# Designing a minibinder against a YbjN domain-containing protein

The target is a YbjN domain-containing protein from an Actinomycetota bacterium.

Target sequence: MSDGAALVQVWLDGIGVDAERLGPVDWSIRVPSAKRGIVAVAAHAGERTLEMRAFFMRGPDRAHQDVYLRALRKNLDMRHWRFAADDAGDLWMVAEAETAVLGADGLDGLLGLLSTYVDESFEGILRLGFEVPDGQGVGPPPGATNYASFDPRQRASS

Starting binder: MKEKFKISPSITPEELREIKEEIAEEIAEKAKNGGPEYADLRGLVIAVKSKEALENLKKVWLKRL

Structure prediction before any mutation:
């Protein structure tokens, strides 16, 4: 077990976040978001870094260019986190931090930033990339968090 | 801390992908039946990098169901 991974576990215990250790250098972390519900973070400790990856939203049904441009433009305004798209076009948020300087307060801050950036971005991107009935606020249903089984149109009256 | 994090690295990247697909399909089936938070497991399954982490993820999430 690397020294970095032992520190990460101590930090997670100290901030009291809902985390599960999945292996010597791997965790799952559940981060609440008001607009999206639970955001599941996969954390991986490398030799000097903590890499975090969170699924944000499946690839859009429409307005693909506008959706990805919106995400790219948001990247200019975010610290530590960035939007990324995978081979399927699904959107993720990714961050990396150097474990030597992170600490419990730093990790807590990164997870709080994730929650904030998701809350700032989720509804706007959702309405742009998916058909949502006019006049409805869109939030995830209980127990759904924007994975393949989550369809915003079904929750919003489709 | 229990010694539950043994690594068993005897699989190929293709075998890992196949296991991920099987687990993702199981999660999708449970999400059709309702229940909290099955949907966020798919993202975690895609993101983890070893068979051991996948197996532990499955154990952890089955306890939450």
């Amino acid at each position: 077990m690397s020294d970095g991974a032992a520190l990460v576990q101590v930090w997670l215990d100290g901030i009291g976040v809902d985390a599960e250790r999945l292996g010597p250098v791997d965790w799952s972390i559940r981060v609440p978001s008001a607009k999206r519900g639970i955001v599941a973070v996969a954390a991986h400790a490398g030799e000097r870094t903590l890499e975090m990856r969170a699924f944000f939203m499946r690839g859009p049904d429409r307005a693909h260019q506008d959706v990805y441009l919106r995400a790219l433009r948001k990247n200019l305004d975010m610290r530590h986190w960035r939007f990324a798209a995978d081979d399927a076009g699904d959107l993720w948020m990714v961050a990396e931090a150097e474990t030597a300087v992170l600490g419990a307060d730093g990790l807590d801050g990164l997870l709080g930033l994730l929650s904030t950036y998701v809350d700032e971005s989720f509804e706007g991107i959702l309405r742009l990339g998916f058909e949502v009935p006019d006049g409805q606020g869109v939030g995830p249903p209980p127990g759904a968090t924007n994975y393949a089984s989550f369809d915003p149109r079904q929750r919003a009256s489709s | 801390m229990k010694e539950k994090f043994k690594i068993s690295p005897s699989i190929t990247p293709e075998e890992l992908r196949e296991i991920k697909e099987e687990i993702a399909e199981e999660i999708a089936e449970k999400a059709k039946n309702g229940g909290p938070e099955y949907a966020d497991l798919r993202g975690l399954v895609i993101a983890v990098k070893s068979k051991e982490a996948l197996e532990n993820l499955k154990k952890v999430w089955l306890k939450r169901l």

Every structure and binding outcome here comes from computation, not from experiment.

## The binder's second helix

Trial 1. Swapping in Y38E and A39L is predicted to leave a weaker binder. Neither the start nor this variant has a reliable pose, so contacts can't explain why. The start remains the incumbent, the best design so far.

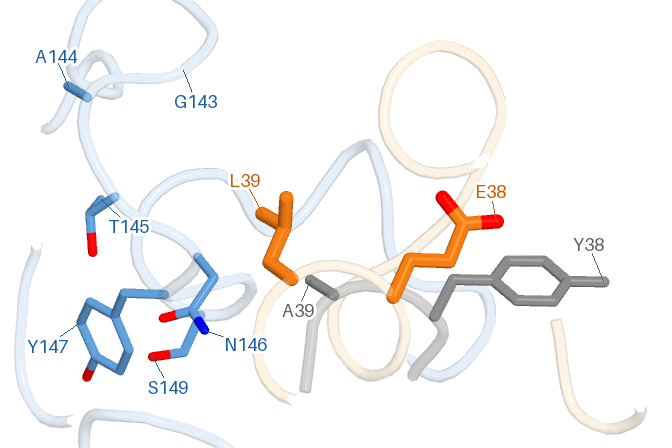
Y38E and A39L near target Thr145, Asn146 and Tyr147, with old side chains gray, new ones orange and target residues blue. Each close-up shows one of several predicted models, with close polar atoms joined by dashes; the description keeps to bonds found in a majority of the models.

Trial 2. When you put I46L into the binder, predicted affinity rises. A credible pose appears, with binder Leu46 resting on Trp92 in a target strand. Leucine branches farther from the backbone than isoleucine, which probably suits both the helix and the flat indole ring. I46L is kept.

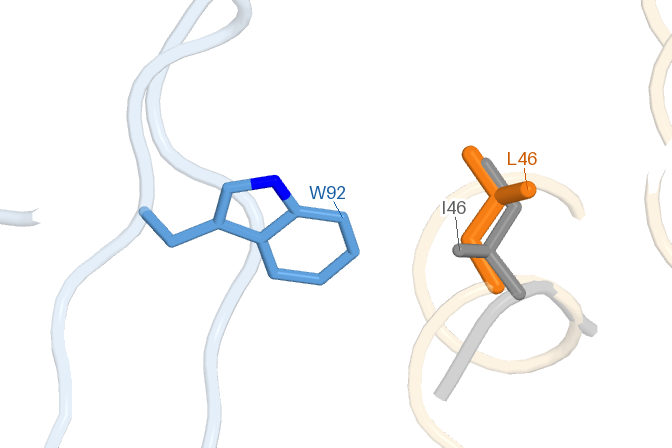
I46L beside target Trp92.

Trial 3. The R42Y and E52F variant seems, in the model, to bind less strongly than the incumbent. Binder Arg42 had grazed target Phe55, Asp90 and Asp151, while Glu52 in helix 3 brushed the target's Leu22 to Pro24 stretch. The pose becomes uncertain, perhaps because tyrosine gives up a positive charge near those aspartates.

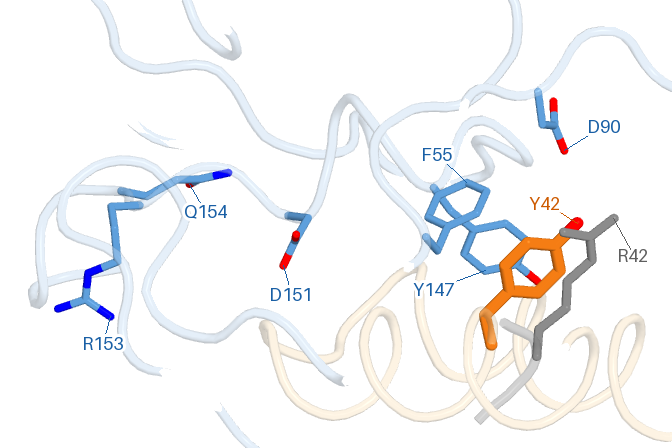
R42Y with target Phe55, Asp90 and Asp151.

Trial 4. With E37M and L46E, the predicted association deteriorates sharply. Binder Glu37 had no steady partner, whereas Leu46 covered target Trp92. A carboxylate against that ring is the likelier reason no clear pose remains.

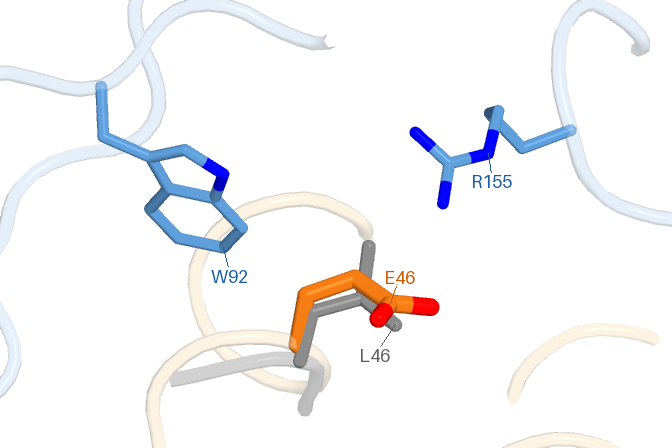
L46E with target Trp92 and Arg155.

Trial 5. For A39M with R42I, the computed affinity is down. Binder Ala39 touched target Tyr147 and Ala148, and methionine keeps only Tyr147. Ile42 trades arginine's light contacts for target Phe150. The binder shifts, bringing its Glu21, Ala24 and Leu46 against the target's C-terminal tail, but the added packing evidently doesn't compensate.

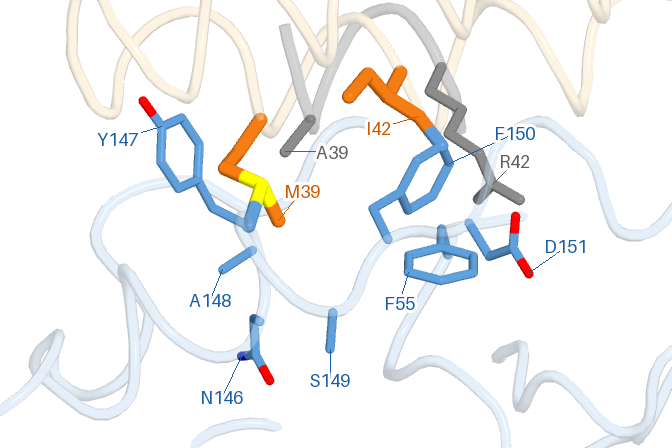
A39M and R42I with target Phe55, Tyr147, Ala148 and Phe150.

## The target's strand face and its edges

Trial 6. Swapping in E25F and L44I should, by the model, leave a much weaker binder. Glu25 in binder helix 1 had no lasting contact, but Leu44 lay across target Ser28, Ala40, Val41 and Ala42. Isoleucine may fit this patch of mostly small residues badly, and the model no longer settles on a pose.

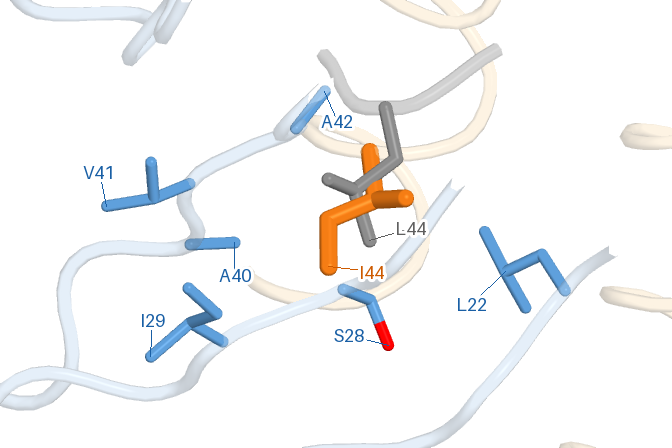
L44I over target Ser28, Ala40, Val41 and Ala42.

Trial 7. When you put in A39L and L44I, predicted affinity falls steeply. Binder Ala39's contacts with target Tyr147 and Ala148 become uncertain along with the whole pose. L44I has now accompanied a large loss with different partners, which suggests leucine's shape matters here.

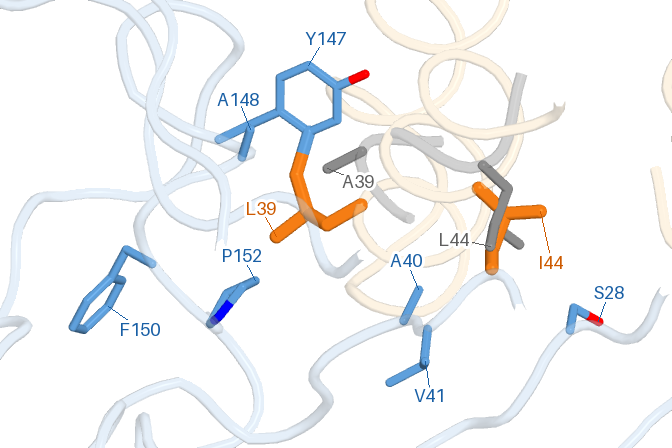
L44I and A39L with target Ser28, Ala40, Tyr147 and Ala148.

Trial 8. The P36E and L46F variant is predicted to bind far less strongly than the incumbent. Binder Pro36 only skimmed target Asn146, while Leu46 sat on Trp92. The variant has no dependable pose. Phenylalanine may be too bulky against the tryptophan, though the glutamate could share the blame.

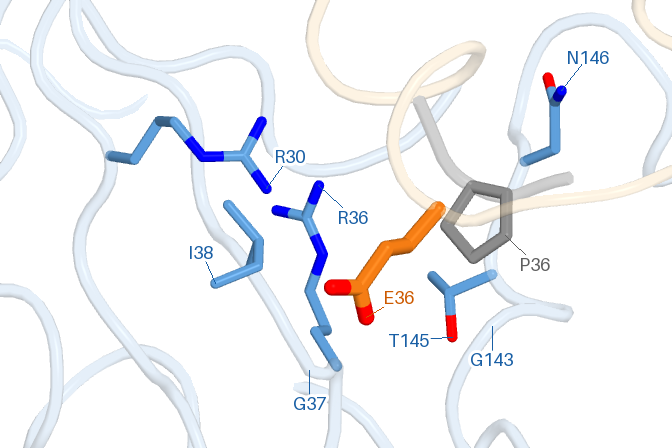
P36E near target Arg36, Ile38 and Asn146.

Trial 9. With D40A and L57N, the modelled association worsens greatly. Binder Asp40 rested on target Ile38 and Ala40, and Leu57 in helix 3 on target Leu22. Shortening one side chain and making the other polar plausibly weakens both contacts, and no firm pose survives.

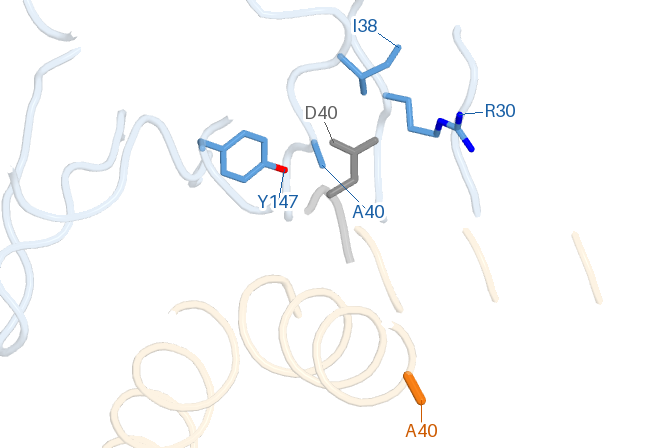
D40A, laid onto the earlier design's pose, with target Ile38 and Ala40.

Trial 10. A47G with A53M sends computed affinity well down. Binder Ala47 shared target Trp92 with Leu46, and Ala53 sat against target Asp26. Glycine removes a methyl group and tends to loosen helices, while methionine may crowd the aspartate. Either could account for the unresolved pose.

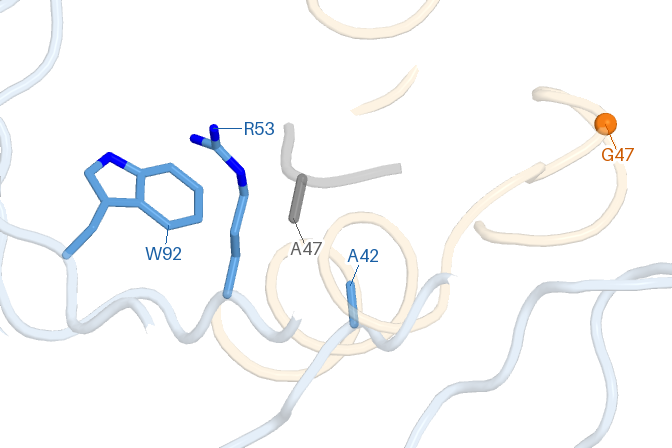
A47G, laid onto the earlier design's pose, with target Ala42, Arg53 and Trp92.

Trial 11. Swapping in D40P and L57Y gives a much weaker predicted binder. The contacts of binder Asp40 with target Ile38 and Ala40, and of Leu57 with target Leu22, are again in doubt. Proline could distort helix 2, and tyrosine may be oversized for leucine's place.

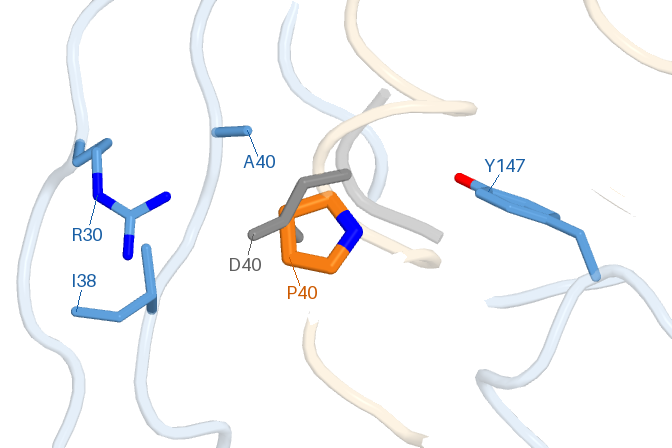
D40P with target Ile38 and Ala40.

Trial 12. When you put in L46K and A53R, expected affinity drops heavily. Arginine beside target Asp26 sounds attractive, but alanine already touched it, so there may be no room. Lysine also replaces the leucine on target Trp92 with a flexible, charged chain. No convincing pose emerges.

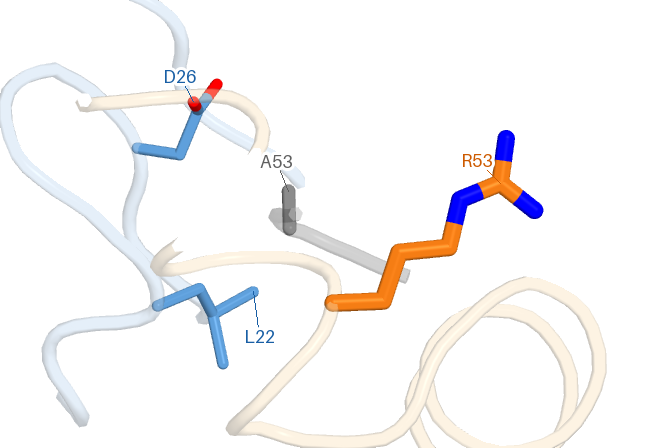
A53R, laid onto the earlier design's pose, with target Leu22 and Asp26.

Trial 13. The L44R and A53Q variant appears, computationally, to bind far less strongly than the incumbent, and it cannot be placed reliably. Arginine brings a charge to the target patch around Ala40 and Ala42 that leucine covered. Glutamine is another large replacement for the binder alanine facing target Asp26, so crowding is again plausible.

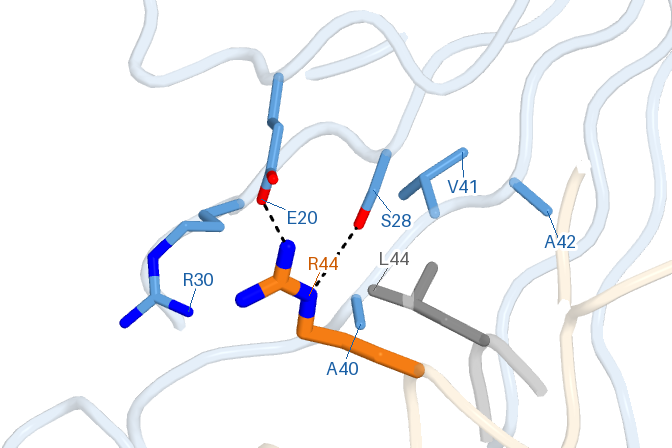
L44R with target Ser28, Ala40, Val41 and Ala42.

## Around target Arg36 and Tyr147

Trial 14. With P36L and D40N, the predicted association improves greatly. Where binder Pro36 merely brushed target Asn146, leucine lies against target Arg36, Gly37 and Ile38. Asn40 keeps the contact with target Ala40 and hydrogen-bonds to target Arg36 and the Ile38 backbone. Unlike aspartate, asparagine can donate as well as accept hydrogen bonds, which may suit a strand edge.

The pose shifts too: binder Ala47 gains target Arg53, while binder Trp61 loses its hydrogen bond to target Ser28 and its contact with Arg30. Both changes are kept, and their shares of the gain can't be separated.

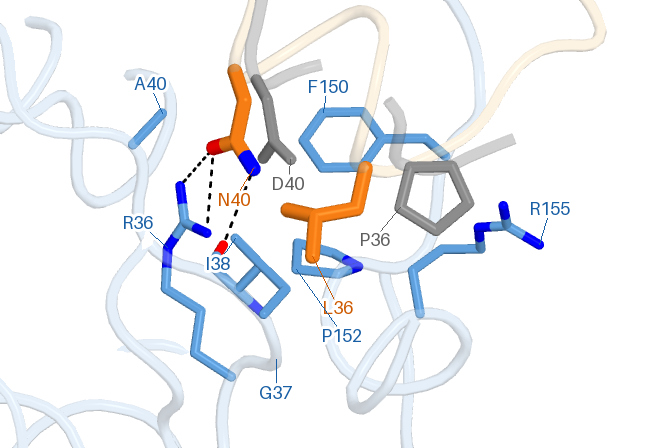
P36L and D40N with target Arg36, Gly37, Ile38 and Ala40.

Trial 15. For A31G with V60I, computed affinity is up. The local contacts don't explain it: Gly31, in a binder loop, gives up alanine's faint touch on target Tyr147 and Ala148, and Ile60 in helix 3 meets target Glu20 more lightly than valine did.

As the binder resettles, its Ser50 gains a hydrogen bond to target Asp26. That may outweigh binder Ala39 leaving target Tyr147 and binder Arg64 losing its salt bridge to target Glu20. Both changes carry forward.

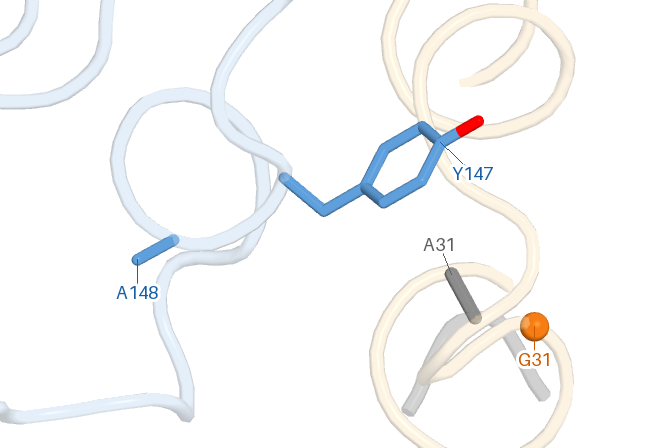
A31G near target Tyr147 and Ala148.

## The loop into helix 3 and the target's Glu20 to Asp26 stretch

Trial 16. Swapping in N33F and S50N is expected to leave a weaker binder. Binder loop position 33 has no steady contact either way, and Asn50 still hydrogen-bonds to target Asp26. The shifted pose takes binder Ala39 off target Phe150 but adds salt bridges (binder Glu37 to target Arg30, binder Arg64 to target Glu20) and a hydrogen bond from binder Arg42 to target Tyr147. The contacts offer no clear reason for the loss.

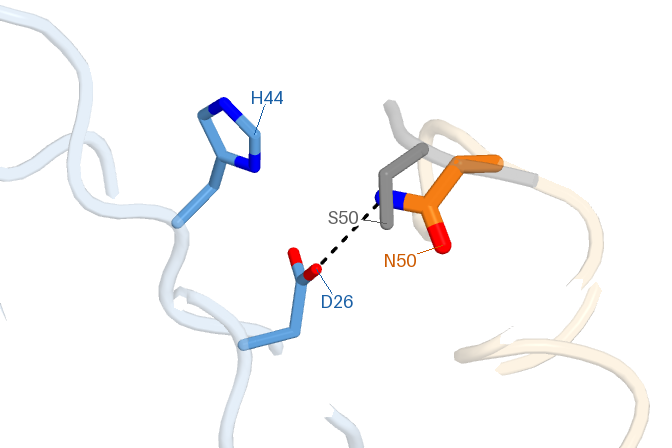
S50N with target Asp26 and His44.

Trial 17. When you put in S50N and E52L, predicted affinity falls a long way. Binder Ser50 had bonded to target Asp26 and Glu52 had leaned on target Pro24, but now the pose is indeterminate. Since Asn50 still allowed a pose in the previous trial, losing the glutamate is the stronger suspect.

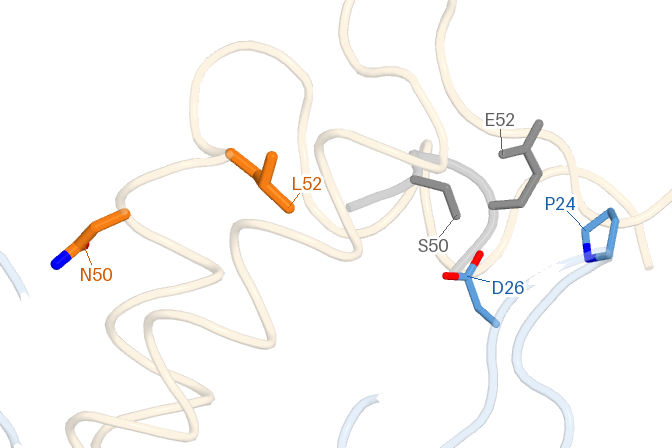
S50N and E52L, laid onto the earlier design's pose, with target Pro24 and Asp26.

Trial 18. The S50T and N56K variant is modelled to bind more strongly than the incumbent. Binder Thr50 keeps the hydrogen bond to target Asp26 and also packs against it, presumably helped by its extra methyl. Binder Asn56 had bonded to the backbone of target Leu22. Lysine still lies on Leu22, but reaches the target's Arg21 backbone and forms a salt bridge with Glu20.

After a shift, binder Leu36 and Ala39 touch target Thr145, and Ala39 leaves Phe150. Both changes are kept, with the credit unresolved.

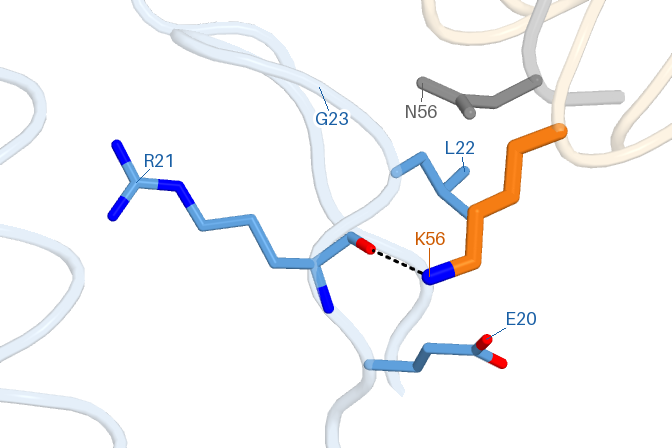
N56K with target Glu20, Arg21 and Leu22.

## Binder helix 2 at target Thr145

Trial 19. With E37A and A39V, the computed association deteriorates badly, leaving no trustworthy pose. Binder Glu37 had no steady partner, while Ala39 sat against target Thr145. Valine may be too wide there and is less comfortable in a helix, though E37A could contribute.

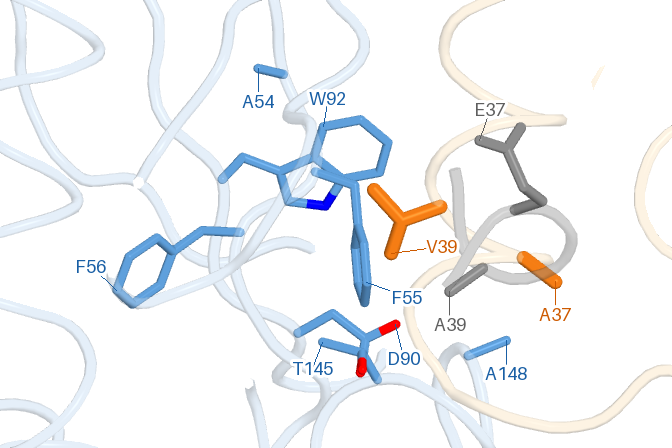
E37A and A39V, laid onto the earlier design's pose, with target Phe55, Trp92 and Thr145.

## What this target wants from a binder

The best design comes from trial 18 and carries A31G, P36L, D40N, I46L, S50T, N56K and V60I. It has a confident modelled interface and is predicted to bind far better than the start.

Final binder: MKEKFKISPSITPEELREIKEEIAEEIAEKGKNGGLEYANLRGLVLAVKTKEALEKLKKIWLKRL

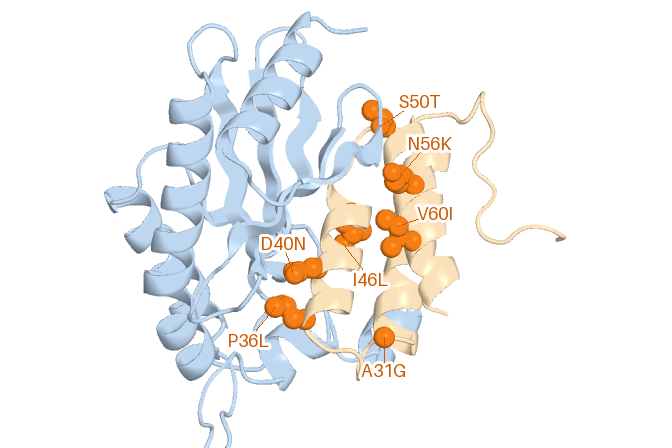
The final complex, with the target pale blue, the binder pale orange and side chains that differ from the start as orange spheres.

The predictions favor leucines on the target's strand face: binder Leu46, assisted by Ala47, on target Trp92, Leu44 on target Ser28, Ala40 and Ala42, and Leu57 on target Leu22. At the start of helix 2, they favor binder Leu36 together with Asn40, giving packing and hydrogen bonds around target Arg36 to Ile38. Binder positions 39 and 53 appear to need something small, such as alanine.

Around that core, the model favors matched polar groups. Binder Thr50 offers a hydroxyl to target Asp26, and binder Arg42, Lys49 and Lys56 pair with target Asp90, Glu51 and Glu20 respectively. Lys49 also rests on target His44, and Glu52 on target Pro24.

On these predictions, avoid charge or beta-branching at binder positions 44 and 46, an aromatic at 46, bulk at 39 and 53, and hydrophobic replacements for Arg42 or Glu52. Only I46L was tested alone, so the other preferences are inferences from paired changes.